Fitting a helical minibinder to a strand and loop surface of a DUF1398 protein

A surface that mixes greasy side chains, exposed backbone and charges of both signs asks a binder to bury the first without stranding the others. Such was the site on this DUF1398 family protein from Parvibaculum sp., the partner for a 70-residue minibinder. All structures and binding outcomes here were computational predictions, and none was measured.

Target sequence: MDERLVKSAHGMTFPDAVVRLAEAGVTRYTVDLIRFERTLYGSDDETLQDDVAINSMLEVAPRFSEAGVKAALAAVQAGKIDYAEFLRQIMAAGVASYAVFIKGRKIVYTGRDGDALAEPFPGGK

Starting binder: ESVEELLRREFPDLSPEFIRRAMDVDLSIEEFQQLIDEYREENGMEEEEYERLIRFMNREVLRYHRRNRR

Modelled complex:
Amino acid sequence: MDERLVKSAHGMTFPDAVVRLAEAGVTRYTVDLIRFERTLYGSDDETLQDDVAINSMLEVAPRFSEAGVKAALAAVQAGKIDYAEFLRQIMAAGVASYAVFIKGRKIVYTGRDGDALAEPFPGGK
Amino acid sequence: ESVEELLRREFPDLSPEFIRRAMDVDLSIEEFQQLIDEYREENGMEEEEYERLIRFMNREVLRYHRRNRR
């Protein structure tokens, strides 16, 4: 995994960031929304860990709302909200973690009790 | 190491009064946000340090509040 390329993805839109992370050798990553940590995985389970940038006090809601997650996704994909607001909204919808599968081209949003919503990459990309 | 001790170690420039107020388990999340924002404004805290502080507060102090709230 090329750590310099991983860092260069910072601030990119999701489609562009995914391309850059794939170029860096990342096959999947997980985001923990209790600790605000990201773990990136490469071939042979090489790992890199970094921090999620946040600018507000956030709590994961006690109940998972699939409708809430889908609404946040629609808003961020339409460019109506930025990543910071997207995090707030999915946490308000009960998402405690999510996993991005670059090879599998899907994202899985998971609540504290194992409720989950699997979504394809936006725009079929 | 207690959450308060960890907070002082990770952020040695925080005032003792701010730390005392931040450790108040009865703060609502809105009051906690306001406390942090007021401190940032009063002390001219740069964005990167503010984000680091917010992340610590979410990671450690908010959990301390939930665990110790009556």

The binder's third and fourth helices surrounded a target loop running from Ile54 to Glu59, and the fourth also reached the target's Arg35, Phe36 and Asp51. Both chains had an Ile54 and a Met57. Edits always refer to the binder.

The first step, I29L/R55H, was predicted to strengthen binding greatly and became the running best. In the third helix, Leu29 kept isoleucine's contacts with target Met57 and Glu59. In the fourth, His55 gave up arginine's salt bridge to target Asp51 and hydrogen-bonded to the backbone of Phe36 instead of Val52, still resting against Phe36, Asp51 and Ile54. Binder Arg59 gained a salt bridge to target Glu37, while binder Tyr50 lost its hold on Asn55. A compact polar ring may have suited this strand edge, though neither edit was tested alone.

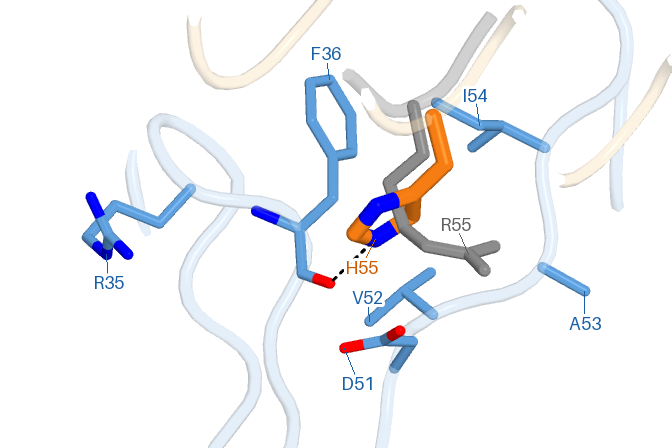
R55H, with the old side chain gray, the new one orange, and target residues including Phe36, Asp51 and Ile54 blue. In every panel, a dashed line is a polar contact in that particular model; the description keeps to bonds found in a majority of the models.

With F32M/E51V, the modelled interaction got weaker. Methionine met target Met57 as phenylalanine had, and position 51, in the fourth helix, only grazed target Ile54 either way. However, binder His55 stopped packing against target Phe36 and Ile54, and binder Leu62 against Glu59, suggesting an indirect cost.

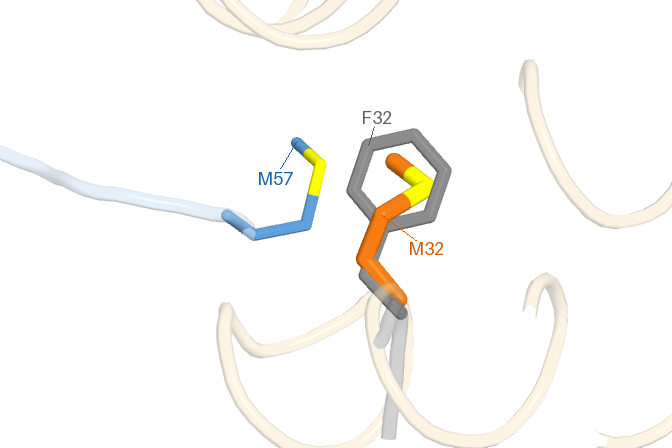
F32M beside target Met57.

I36A/L62Y was inferior by the score. Alanine was too short to keep isoleucine's contact with target Met57. Tyr62, in the fourth helix, added a hydrogen bond to target Glu59 but lost leucine's contact with Met57. Uncovering that methionine from two sides probably outweighed the new bond.

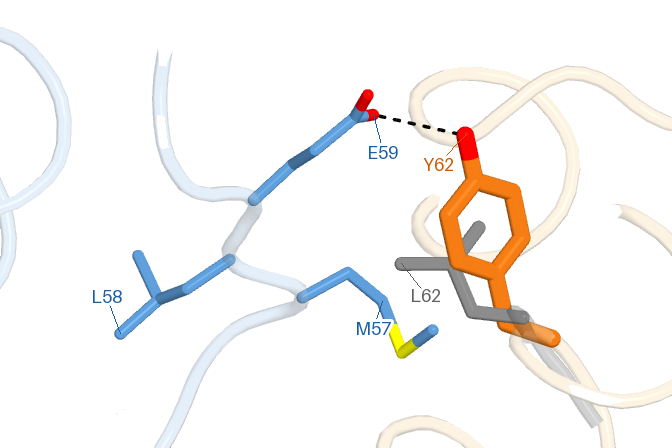
L62Y with target Met57, Leu58 and Glu59.

E38D/E51V was predicted to weaken binding. Position 38 had no lasting target contact with either acid, and Val51 merely brushed target Ile54. Binder His55 again lost its packing on that isoleucine, which cast suspicion on the shared E51V, perhaps because valine favors helices less than glutamate does.

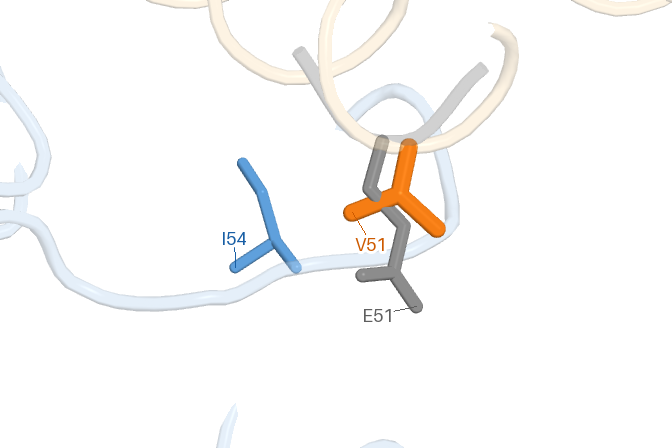
E51V near target Ile54.

F32L/Y50H also came out inferior by the score. Leu32 still lay against target Met57, and His50, like the tyrosine, scarcely reached target Asn55. The contacts did not explain the loss.

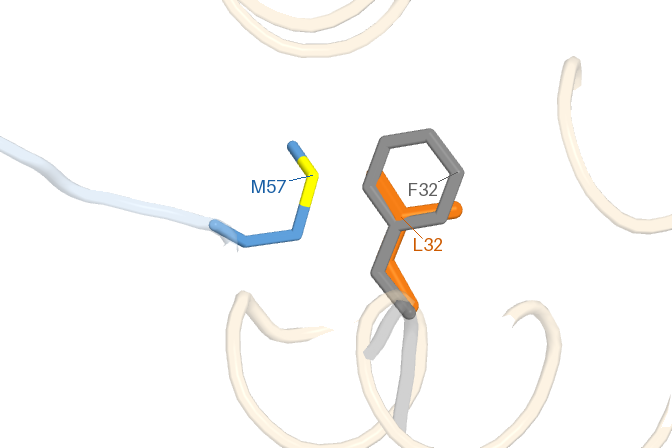
F32L beside target Met57.

I54F/H55R made the modelled interaction much weaker, and no reliable arrangement of the complex emerged. Binder Ile54 had nestled against four consecutive target residues, Ile54 through Met57, where a phenyl ring may have been too bulky. Restoring arginine also removed the histidine that had bonded to the target's Phe36 backbone.

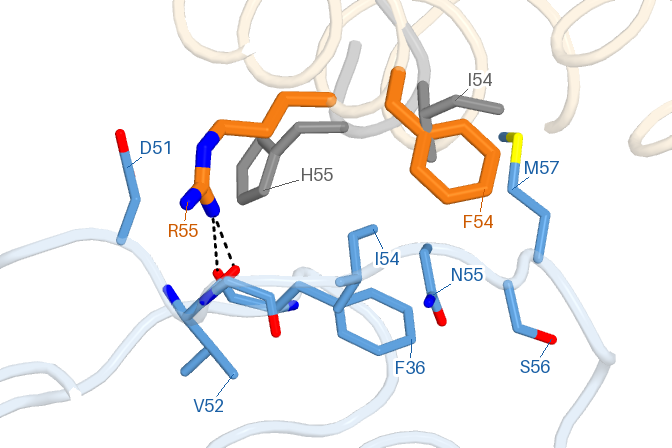
I54F/H55R with target Phe36, Asp51 and the Ile54 to Met57 loop.

For I54F/M57Y, predicted binding fell sharply, again without a trustworthy placement. Binder Met57 had touched the target's Met57, so two aromatic rings may have crowded one loop. Phenylalanine at 54 was common to both collapses.

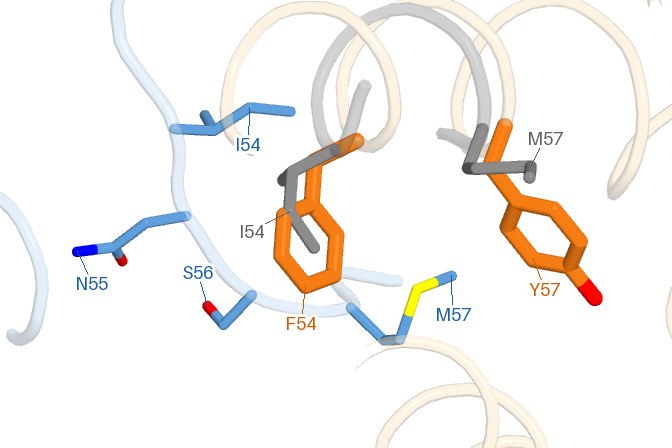
I54F/M57Y with target Ile54, Asn55, Ser56 and Met57.

I54N/R59E was far inferior by the score and left the binding geometry uncertain. Asparagine put a small polar group in isoleucine's greasy seat. Binder Arg59 had formed salt bridges with target Glu37 and Asp51, despite lying against Arg35, and glutamate would be expected to repel both acids.

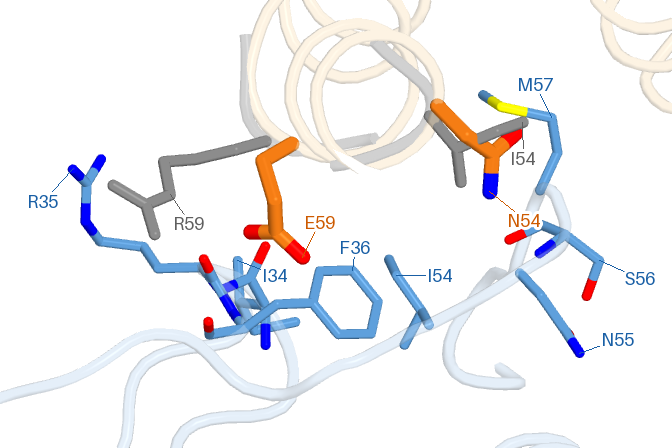
I54N/R59E laid onto the earlier design's pose, with target Arg35, Phe36 and the Ile54 to Met57 loop.

F32M/L62Y strengthened the modelled interaction and became the running best. Met32 maintained contact with target Met57, while Tyr62 hydrogen-bonded to target Glu59 and this time also packed against Met57. Binder Asn58 lost a bond to the target's Ser56 backbone. Each edit had appeared in a losing pair, which suggested that E51V and I36A had been the liabilities there. Tyrosine plausibly fitted by offering a ring to the methionine and a hydroxyl to the acid.

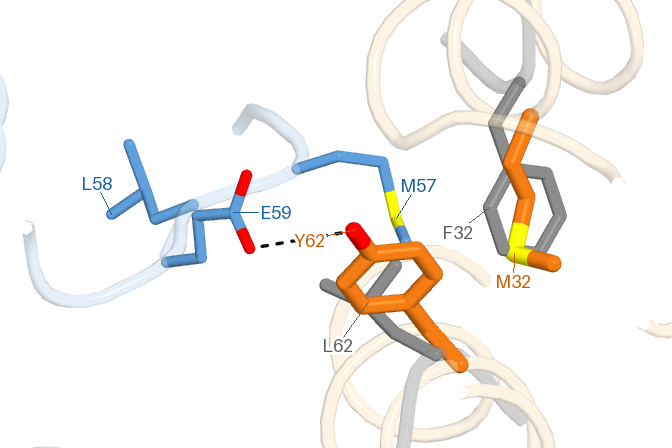
F32M/L62Y with target Met57, Leu58 and Glu59.

L29M/I54Q was predicted to weaken binding considerably. Met29 preserved the contacts leucine now made with target Met57, Leu58 and Glu59. Gln54, however, no longer reached target Met57, and neither did the binder's own Met57. His55 also lost a bond to the target's Val52 backbone, present in the running best. The polar amide probably loosened the hydrophobic cluster.

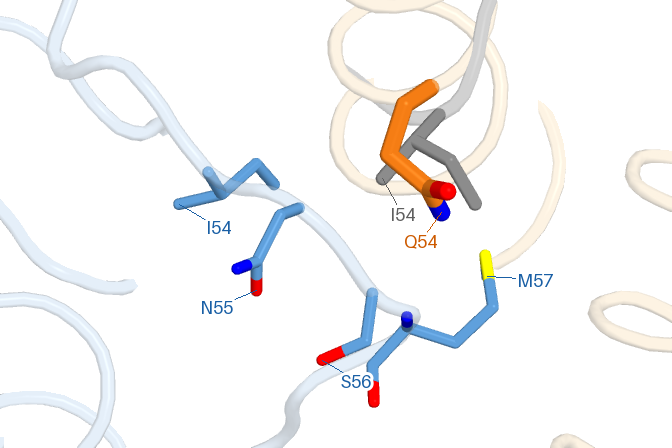
I54Q against target Ile54, Asn55, Ser56 and Met57.

I54W/Y62R proved far inferior by the score, yielding no dependable model of the complex. Tryptophan was probably too large for isoleucine's place on the loop. Arginine might have paired with target Glu59, but it replaced the ring that had covered target Met57.

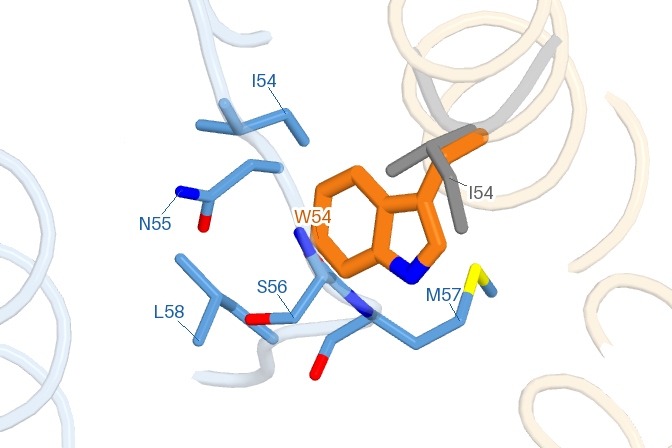
I54W laid onto the earlier design's pose, with target residues Ile54 to Leu58.

After M32T/R59D, the modelled interaction was much weaker and the binder's position unresolved. Threonine offered less reach toward target Met57 than methionine. Aspartate, like glutamate earlier, replaced the binder arginine that bridged target Glu37 and Asp51, making charge repulsion a likely contributor.

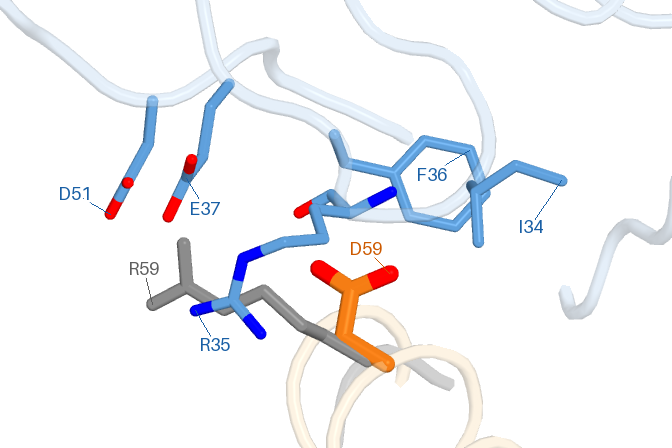
R59D laid onto the earlier design's pose, with target Arg35, Glu37 and Asp51.

L29P/I54M brought a large drop in predicted binding. Proline, a poor fit for most helical positions, retained only glancing contact with target Met57 and Glu59. Met54 touched the same four loop residues as isoleucine, yet the contact between the two chains' Met57 residues vanished, as did the bond from binder His55 to target Val52. Either helix distortion or the loss of isoleucine's branched shape could have been responsible.

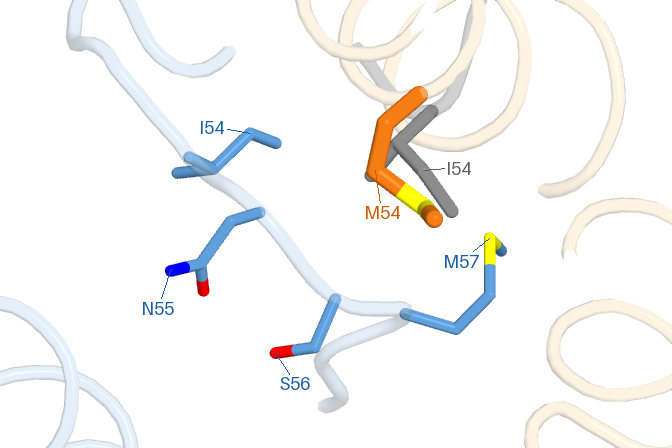
I54M against target Ile54, Asn55, Ser56 and Met57.

E60L/Y62L was far inferior by the score. Glu60 had only skimmed target Arg35, and Leu60 found no stable partner. Leu62 forfeited tyrosine's hydrogen bond to target Glu59 and hardly met Met57. This supported the tyrosine's value, although removing an acid near Arg35 may also have mattered.

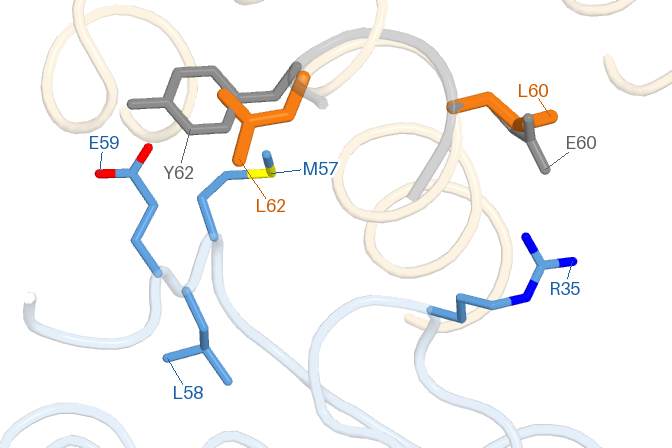
E60L/Y62L with target Arg35, Met57, Leu58 and Glu59.

With L29E/H55W, the modelled interaction weakened markedly. Glu29 gained hydrogen bonds to the target backbone at Leu58 and Glu59 but brought its charge close to the Glu59 carboxylate. Trp55 kept the Phe36 backbone bond yet lost histidine's Val52 bond and its packing on target Phe36 and Ile54. Binder Ile54 also slipped off target Met57, and binder Arg59 off Asp51. Repulsion and excess bulk may both have shifted the fit.

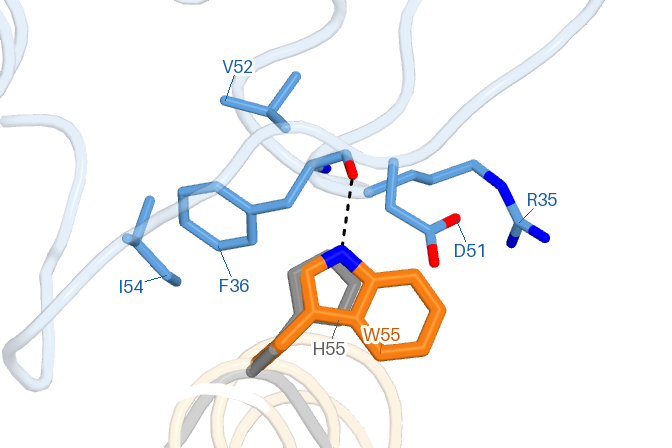
H55W with target Phe36, Asp51, Val52 and Ile54.

R63L/R66K was predicted to strengthen binding and was carried forward. Late in the fourth helix, Arg63 had sat near the like-charged target Arg35, whereas Leu63 packed against target Ile34, and binder Glu60 now formed a salt bridge with Arg35. Lys66 kept arginine's salt bridge to target Glu59 and its proximity to Arg112. The changed contacts pointed toward R63L, though the two edits were not separated.

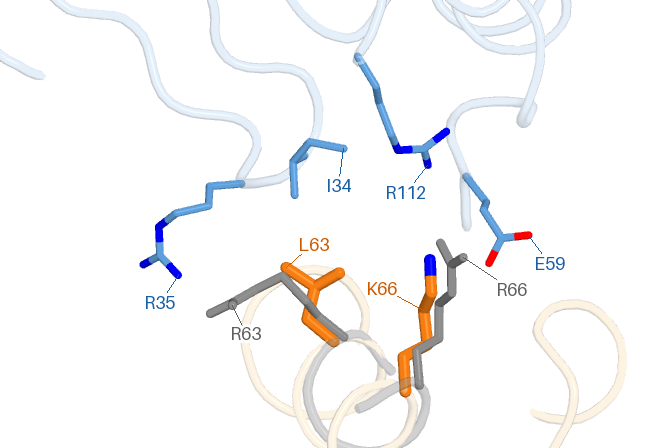
R63L/R66K with target Ile34, Arg35, Glu59 and Arg112.

That design, carrying I29L/F32M/R55H/L62Y/R63L/R66K, was the best overall. It was far superior to the start by the score, and its interface was predicted with confidence.

Final binder: ESVEELLRREFPDLSPEFIRRAMDVDLSLEEMQQLIDEYREENGMEEEEYERLIHFMNREVYLYHKRNRR

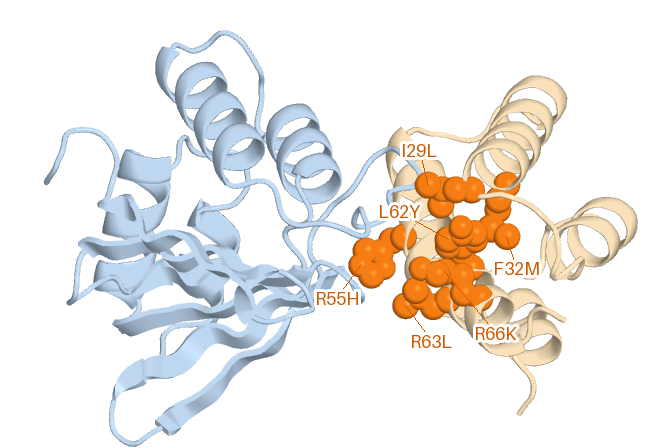
The final complex, with the target pale blue, the binder pale orange and side chains that differ from the start as orange spheres.

The predictions favored a close hydrophobic collar around target Met57, built from binder Leu29, Met32, Ile36, Ile54, Met57 and Tyr62, with Gln33 and Asn58 hydrogen-bonding to the loop's backbone. Isoleucine appeared especially important at binder position 54, since every aromatic, polar or flexible replacement tried fared much worse, although always alongside a second edit. They also favored a compact histidine at 55 against the target's Phe36, a positive charge at 59 for Glu37 and Asp51, and a tyrosine at 62 with a base at 66 for Glu59. Near target Ile34 and Arg35, an acid at 60 and a nonpolar side chain at 63 were preferred. The changes to avoid, as modelled, were acids at binder positions 29 and 59, proline at 29, valine at 51, large rings at 54 and 55, and shortened side chains that left the target's methionine uncovered.